# Interface variants of a minibinder against Smc

The target was the chromosome partition protein Smc from Nitrobacteraceae.

Target sequence: MTNDSPRGPQTSIEKESELRRARDRMIARDRLIDEMVENNERQIKNEHARGGAEIELACARREAAGAQAGAAANAELDRAAARLEALRQEHRRLVAEREWLNTSLREIDNGPSSDEHERSGHA

Starting binder sequence: VTFEEVRKEFEENKKDFIEFGPDFKEIADSWEAKLNIAEEKNSEFLLALVSIQVARMKRLLEEFSN

Folding the sequences together gives this model.
Amino acid sequence: MTNDSPRGPQTSIEKESELRRARDRMIARDRLIDEMVENNERQIKNEHARGGAEIELACARREAAGAQAGAAANAELDRAAARLEALRQEHRRLVAEREWLNTSLREIDNGPSSDEHERSGHA
Amino acid sequence: VTFEEVRKEFEENKKDFIEFGPDFKEIADSWEAKLNIAEEKNSEFLLALVSIQVARMKRLLEEFSN
Repeated sequence: MTNDSPRGPQTSIEKESELRRARDRMIARDRLIDEMVENNERQIKNEHARGGAEIELACARREAAGAQAGAAANAELDRAAARLEALRQEHRRLVAEREWLNTSLREIDNGPSSDEHERSGHA
Repeated sequence: VTFEEVRKEFEENKKDFIEFGPDFKEIADSWEAKLNIAEEKNSEFLLALVSIQVARMKRLLEEFSN
């Protein structure tokens, strides 16, 4: 339309291709945002659970350090420590996932024709 | 950015954006749902993510609107 003097049809085709690529990037971005929201929800829940587990571990440590501590108090200490460690491992996984999501989001915005999987857009 | 600013910018651009086609309307509806959740939960995290999308919506309109 705007470039019918030199190579009008190719320019119109290029504009339609740019719009389609923009649409596809917005769709991909929207899906990544959904995953970011889910990751954020899981991180909030994990943070709350870790806080509770830290308190429970502190309590279990006091019980195990008491003069009348026995096998039950030591078993509770082990369970509290294991639960906290499991939650910390989950936290590390969630953080790594968020870093991957942020990288993916940035790559959509800055990647060379990100929807074409050219694989060699920049070397 | 504030919730009010993002909502206003979204509403100002939505009508022109959805005219690009039905896929764009589906995208806008999804973003509006996220904005509603961000406002309801007072989530600055989600607001920031939606704000980025709204900025790109505006940029697209500036490049392709006649």

All complexes were modelled, and the binding outcomes drawn from them were predicted rather than measured.

## Helix 3 and the ends of the interface

The first variant carried p.Phe45Gln in binder helix 3, where the phenylalanine had rested against target Met36, Asn40 and Arg98. On evaluation, the edit neither helped nor hurt predicted binding. Gln45 only grazed target Met36 and Arg98, but the backbone of binder Leu49 gained a hydrogen bond to target Arg29, and binder Leu60 reached target Ala22. These additions may have offset the loss of the ring. The starting sequence remained the working design, the base for further edits.

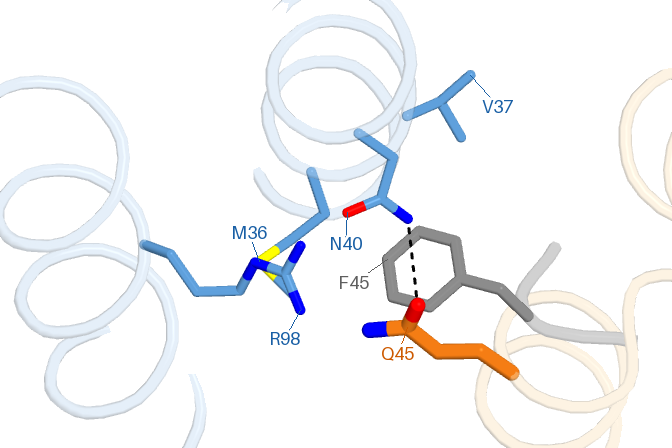
The p.Phe45Gln edit, with the old side chain in gray, the new one in orange, and target Met36, Val37, Asn40 and Arg98 in blue. These views use one predicted model apiece and draw its polar contacts as dashes; the text goes by what most predictions agree on, which may be fewer bonds.

In p.Phe20His + p.Arg56Glu, the helix 1 phenylalanine had touched target Leu19, while the helix 3 arginine had paired with target Asp109 and lain against the like-charged target Arg29. Relative to the working design, predicted binding persisted unchanged. His20 made only faint contact with Leu19, whereas Glu56 met target Met26 and formed a salt bridge with Arg29. A better charge match may have balanced poorer packing, although neither edit was tested alone. Neither was kept.

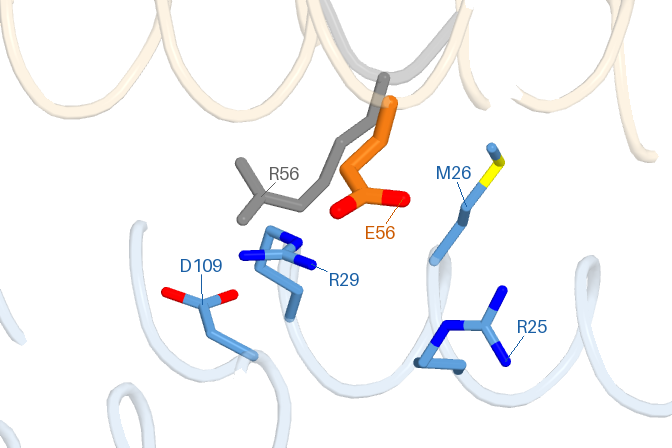
The p.Arg56Glu edit beside target Arg25, Met26, Arg29 and Asp109.

The next variant was p.Ile37Arg + p.Leu60Phe. Binder Ile37, in helix 2, had no lasting contact with the target, and binder Leu60, in helix 3, lay against target Leu19 and Met26. With these edits, the modelled association seemed to improve. Arg37 formed a salt bridge with target Glu41, and Phe60 covered target Ala22 as well as the leucine's former partners. Binder Phe64 also gained Ala22 while losing target Lys15. The new charge pair, the fuller nonpolar packing or both could have been responsible, and both edits entered the working design.

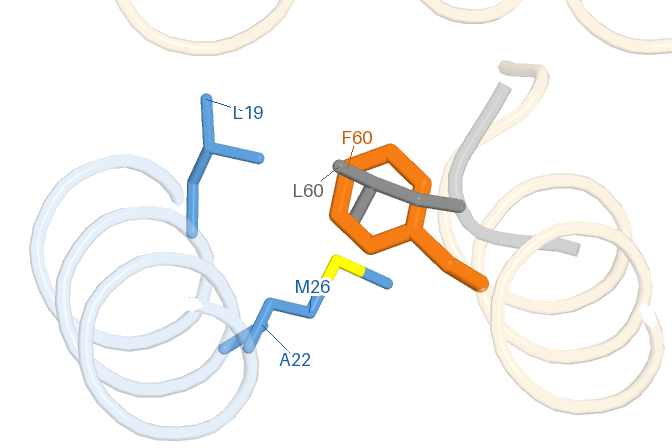
The p.Leu60Phe edit with target Leu19, Ala22 and Met26.

## The polar centre of the interface

Binder Gln53, in helix 3, had hydrogen-bonded to target Arg29 and packed against it and target Ile33. With p.Gln53Trp swapped in, the design ended up a weaker predicted binder. Trp53 merely brushed Arg29, retaining neither the bond nor the Ile33 contact. The rigid indole probably could not settle where the slender glutamine had fitted, and the edit was dropped.

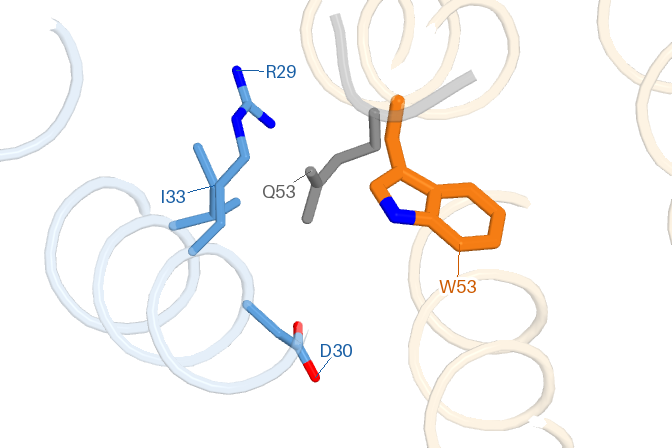
The p.Gln53Trp edit near target Arg29, Asp30 and Ile33.

The variant p.Phe24Gln + p.Lys34Arg altered binder helix 2. Phe24 had contacted target Leu19 and Arg23, and Lys34 had lain against target Ile33 while forming salt bridges with target Asp30 and Asp34. Evaluation showed that the pair badly hurt predicted binding. The binder could not be placed reliably on the target, so no new contacts could be read. Loss of the aromatic ring, a poor fit of the broader arginine head group, or both may have been the cause. The working design stood.

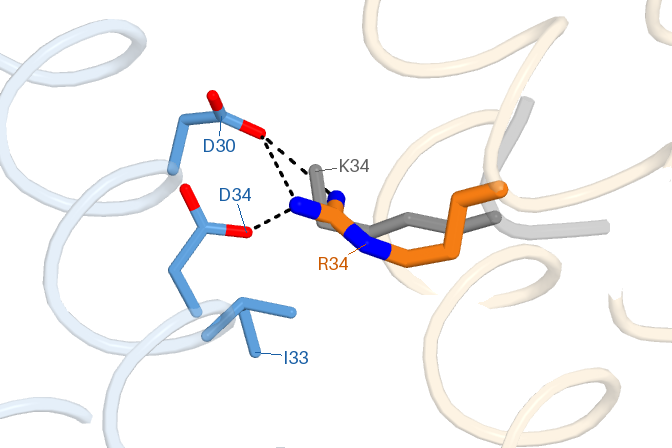
The p.Lys34Arg edit with target Asp30, Ile33 and Asp34.

## Along helix 3 and across to helix 2

In p.Phe45Val + p.Arg59Ser, binder Phe45 had been resting on target Met36 and Asn40, while binder Arg59 scarcely reached target His122. Against the working design, predicted binding deteriorated. Val45 only skimmed Asn40 and Ser59 had no stable partner, although binder Leu46 gained contact with target Val37. Lost packing at position 45 seemed the likelier cause, but the pair did not isolate it, and both edits were set aside.

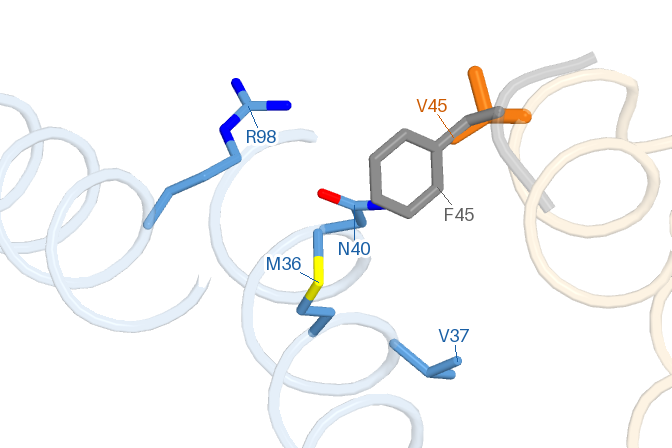
The p.Phe45Val edit beside target Met36, Val37, Asn40 and Arg98.

The edit p.Arg56Gly removed the binder side chain that had lain against the similarly positive target Arg29. The modelled association seemed to hold. Gly56 made no persistent target contact, which suggested that the arginine's packing had been worth about as much as its repulsion cost. The working design kept Arg56.

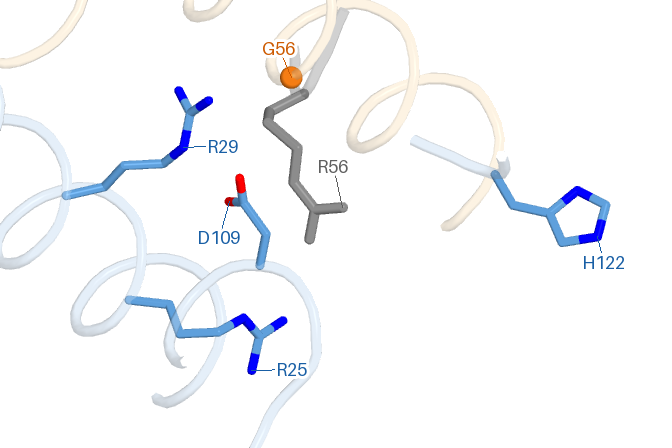
The p.Arg56Gly edit with target Arg25, Arg29, Asp109 and His122.

The variant p.Phe24Ile + p.Gln53Met replaced the ring that met target Leu19 and Arg23 and the amide side chain that met target Arg29 and Ile33. With both swapped in, the binder was predicted to bind much like the working design. Ile24 retained only Arg23, and Met53 only Ile33. Binder Asp23 lost its packing and salt bridge with target Arg23, while binder Leu46 gained target Val37. The contacts did not readily explain why these losses cost so little. The pair was not carried forward.

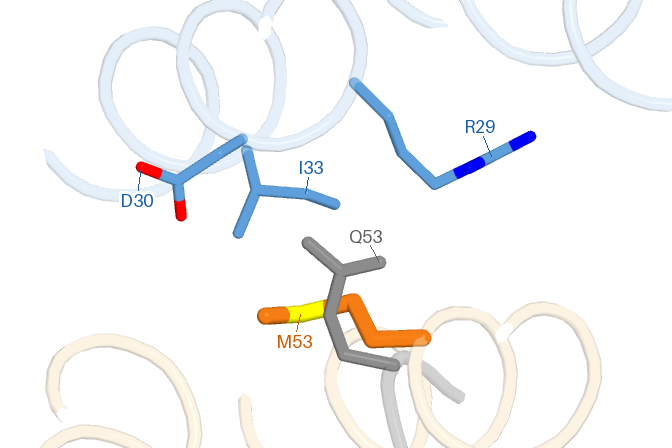
The p.Gln53Met edit near target Arg29, Asp30 and Ile33.

In p.Asp23Glu + p.Arg56Ser, the helix 2 aspartate had formed a salt bridge with target Arg23, and the arginine had adjoined target Arg29. When evaluated, the pair neither raised nor lowered predicted binding. Glu23 preserved the salt bridge and packing, and Ser56 hydrogen-bonded to Arg29. Either acid apparently served at binder position 23, while the new bond brought no evident net benefit. Neither edit was retained.

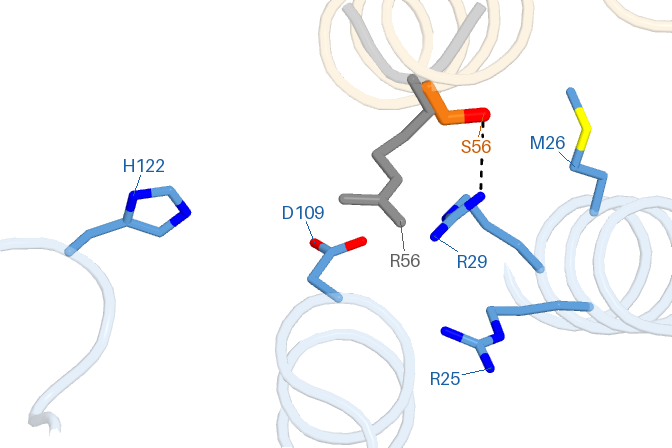
The p.Arg56Ser edit with target Arg25, Met26, Arg29, Asp109 and His122.

The single edit p.Phe45Leu replaced the binder ring lying on target Met36 and Asn40. Relative to the working design, computed binding declined. Leu45 kept just a glancing contact with Asn40, so hydrophobicity alone seemed unable to substitute for the ring's reach and flat face. Glutamine had been tolerated here, but in the starting design and with possible compensation elsewhere. Phe45 stayed.

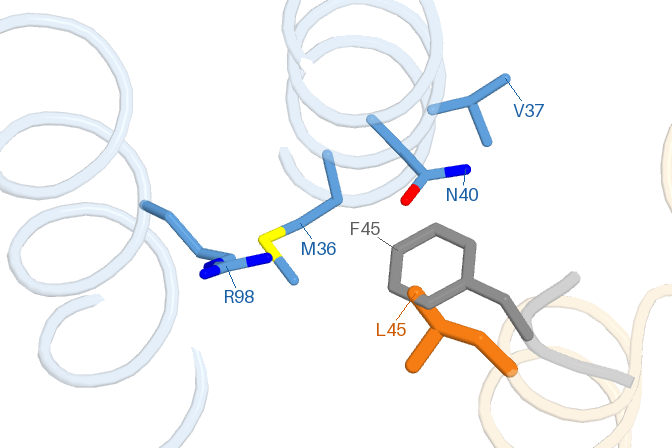
The p.Phe45Leu edit beside target Met36, Val37, Asn40 and Arg98.

The variant p.Leu46Ala + p.Arg56Met changed a helix 3 leucine that lightly touched target Val37, together with the arginine next to target Arg29. With this pair, the predicted association seemed to strengthen. Ala46 remained in marginal contact with Val37, and Met56 lay against Arg29 without a repelling charge. Binder Phe24 gained target Met26, while binder Gln53 lost target Ile33. Since variants with glutamate, glycine or serine at position 56 had brought no gain, removing the positive charge appeared insufficient. Nonpolar packing by methionine may have mattered, though Ala46 could also have contributed. Both edits joined the working design.

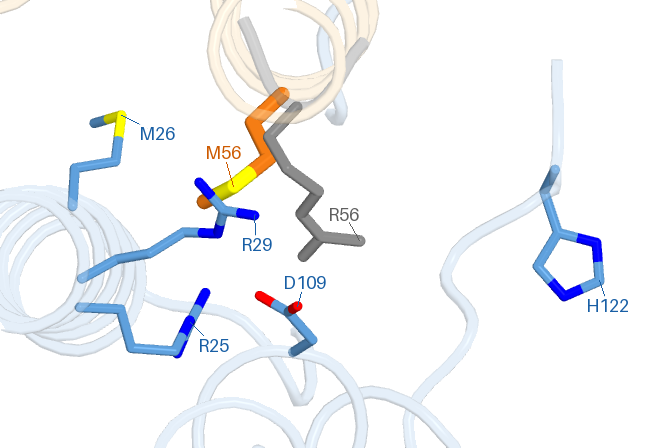
The p.Arg56Met edit with target Arg25, Met26, Arg29, Asp109 and His122.

## Around target Ile33

In the updated working design, binder Arg37 only just reached target Glu41, and binder Leu49, in helix 3, sat against target Ile33. Swapping in p.Arg37Lys + p.Leu49Ala gave a far weaker predicted binder. No dependable bound arrangement emerged. Because the lysine conserved the charge of an already marginal contact, the loss of leucine's nonpolar bulk was the more plausible cause, though an unproven one. The pair was discarded.

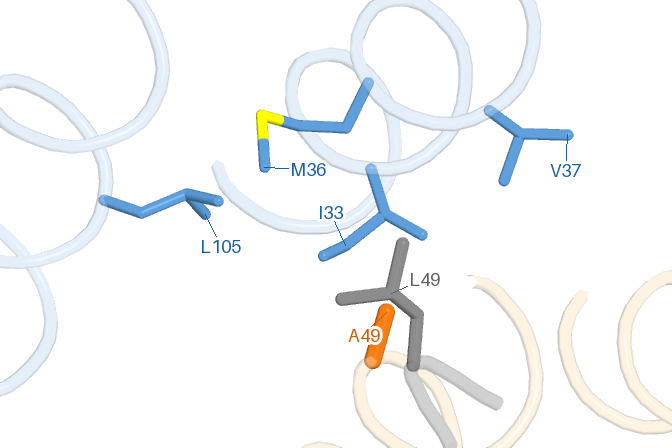
The p.Leu49Ala edit near target Ile33, Met36, Val37 and Leu105.

In p.Phe24Ile + p.Lys34Asn, the phenylalanine had spanned target Leu19, Arg23 and Met26, and the lysine had bridged target Asp30 and Asp34 alongside Ile33. On evaluation, the pair severely hurt predicted binding, and it was not kept. The binder's placement was again too uncertain to assign contacts. Ile24 had been tolerated in a different combination, so suspicion fell mainly on Asn34, which was too short to mimic lysine and had no charge to offer the target's acids.

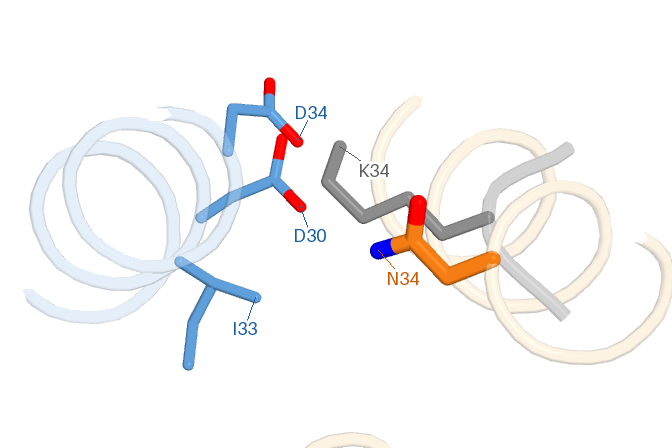
The p.Lys34Asn edit with target Asp30, Ile33 and Asp34.

## From target Arg23 to Arg29

The edit p.Asp23Tyr replaced the binder acid paired with target Arg23. Compared with the working design, predicted binding worsened. Tyr23 still lay against the arginine but formed no salt bridge, which probably accounted for the decline. Elsewhere, binder Gln53 regained target Ile33, and binder Trp31 lost its packing against target Asp30. Asp23 was retained.

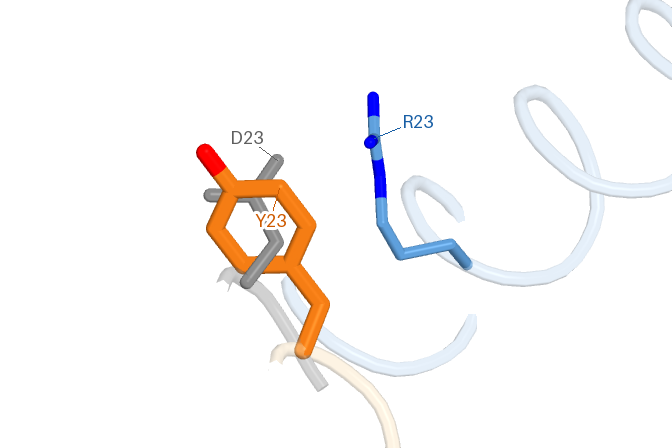
The p.Asp23Tyr edit beside target Arg23.

Binder Ile27, in helix 2, had been touching the target's own Ile27. With p.Ile27Phe, the modelled association seemed to deteriorate sharply. Phe27 reached target Arg23, Met26 and Ile27, and binder Leu49 and Gln53 gained target Met36 and Ile33, respectively. However, binder Trp31 no longer packed against target Met26 or Asp30. The larger ring may have crowded this tryptophan, one helical turn away, at a cost the added contacts could not repay. The edit was rejected.

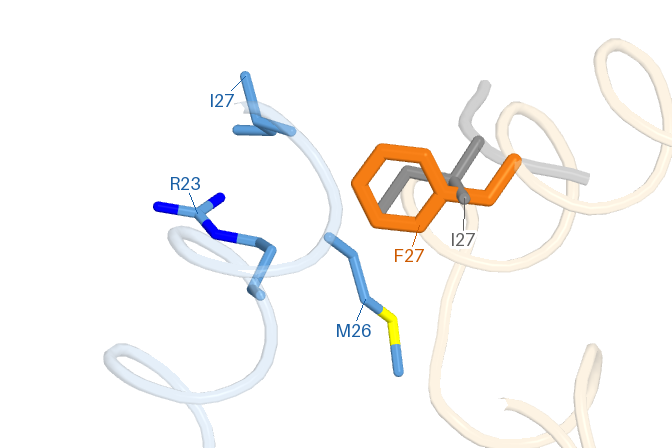
The p.Ile27Phe edit with target Arg23, Met26 and Ile27.

Binder Ile52, in helix 3, had leaned on target Arg29. With p.Ile52Ser swapped in, the design became a far stronger predicted binder. Ser52 hydrogen-bonded to Arg29, binder Gln53 recovered target Ile33, and binder Met56 extended to target Met26, although binder Trp31 lost packing against target Asp30. A small hydroxyl side chain probably suited the charged arginine better than a branched hydrocarbon did, and may have let its neighbours settle closer. Ser56 had bonded to the same arginine without a gain, so placement appeared to matter. The edit was adopted.

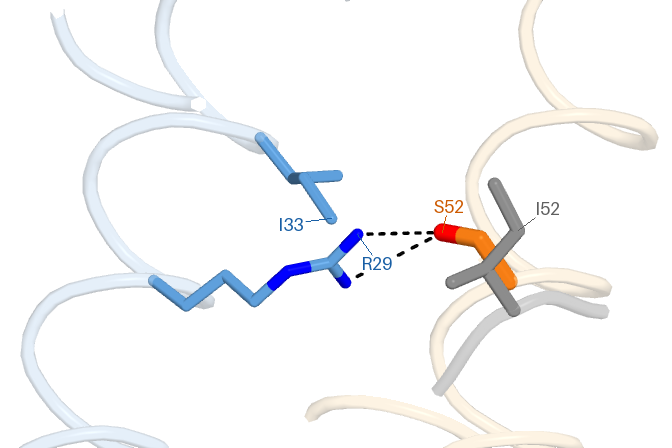
The p.Ile52Ser edit near target Arg29 and Ile33.

## The interface as a whole

The best design in the series carried p.Ile37Arg + p.Leu46Ala + p.Ile52Ser + p.Arg56Met + p.Leu60Phe. Its predicted binding ranked far above that of the start, and its interface was modelled with confidence.

Final binder sequence: VTFEEVRKEFEENKKDFIEFGPDFKEIADSWEAKLNRAEEKNSEFALALVSSQVAMMKRFLEEFSN

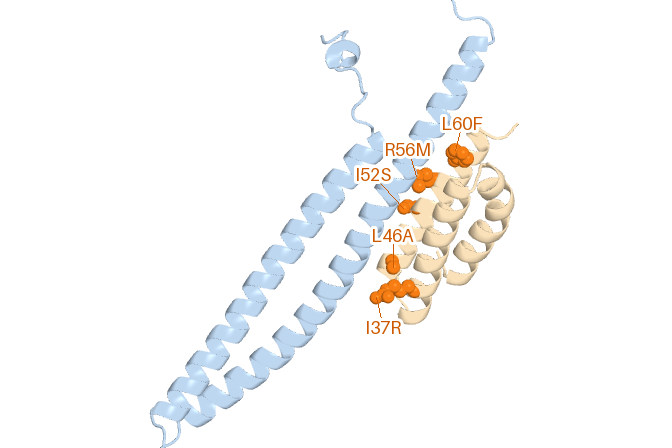
The whole final complex, with the target in pale blue, the binder in pale orange and the side chains that differ from the start as orange spheres.

The predictions favoured a binder that covered the target's nonpolar helical surface. Binder Phe17, Phe20, Phe24, Trp31, Met56, Phe60 and Phe64 together enclosed target Leu19, Ala22 and Met26, while binder Phe45, Ala46 and Leu49 covered target Ile33, Met36 and Val37. Charged target residues were best met by complementary binder side chains: an acid at position 23 for Arg23, lysine at 34 for Asp30 and Asp34, and possibly arginine at 37 for Glu41. Binder Ser30, Trp31 and Gln53 also hydrogen-bonded to target Asp30 in the final model. Beside target Arg29, the predictions favoured a small polar residue at binder position 52 and an uncharged, flexible one at 56, although Ser52 was the only adopted edit tested alone.

The predictions argued against bulky aromatics at binder positions 27 and 53, loss of the acid at 23, and smaller aliphatic residues in place of Phe45. On the less direct evidence of paired edits, they also disfavoured shortening binder Leu49 or replacing binder Lys34, even with arginine.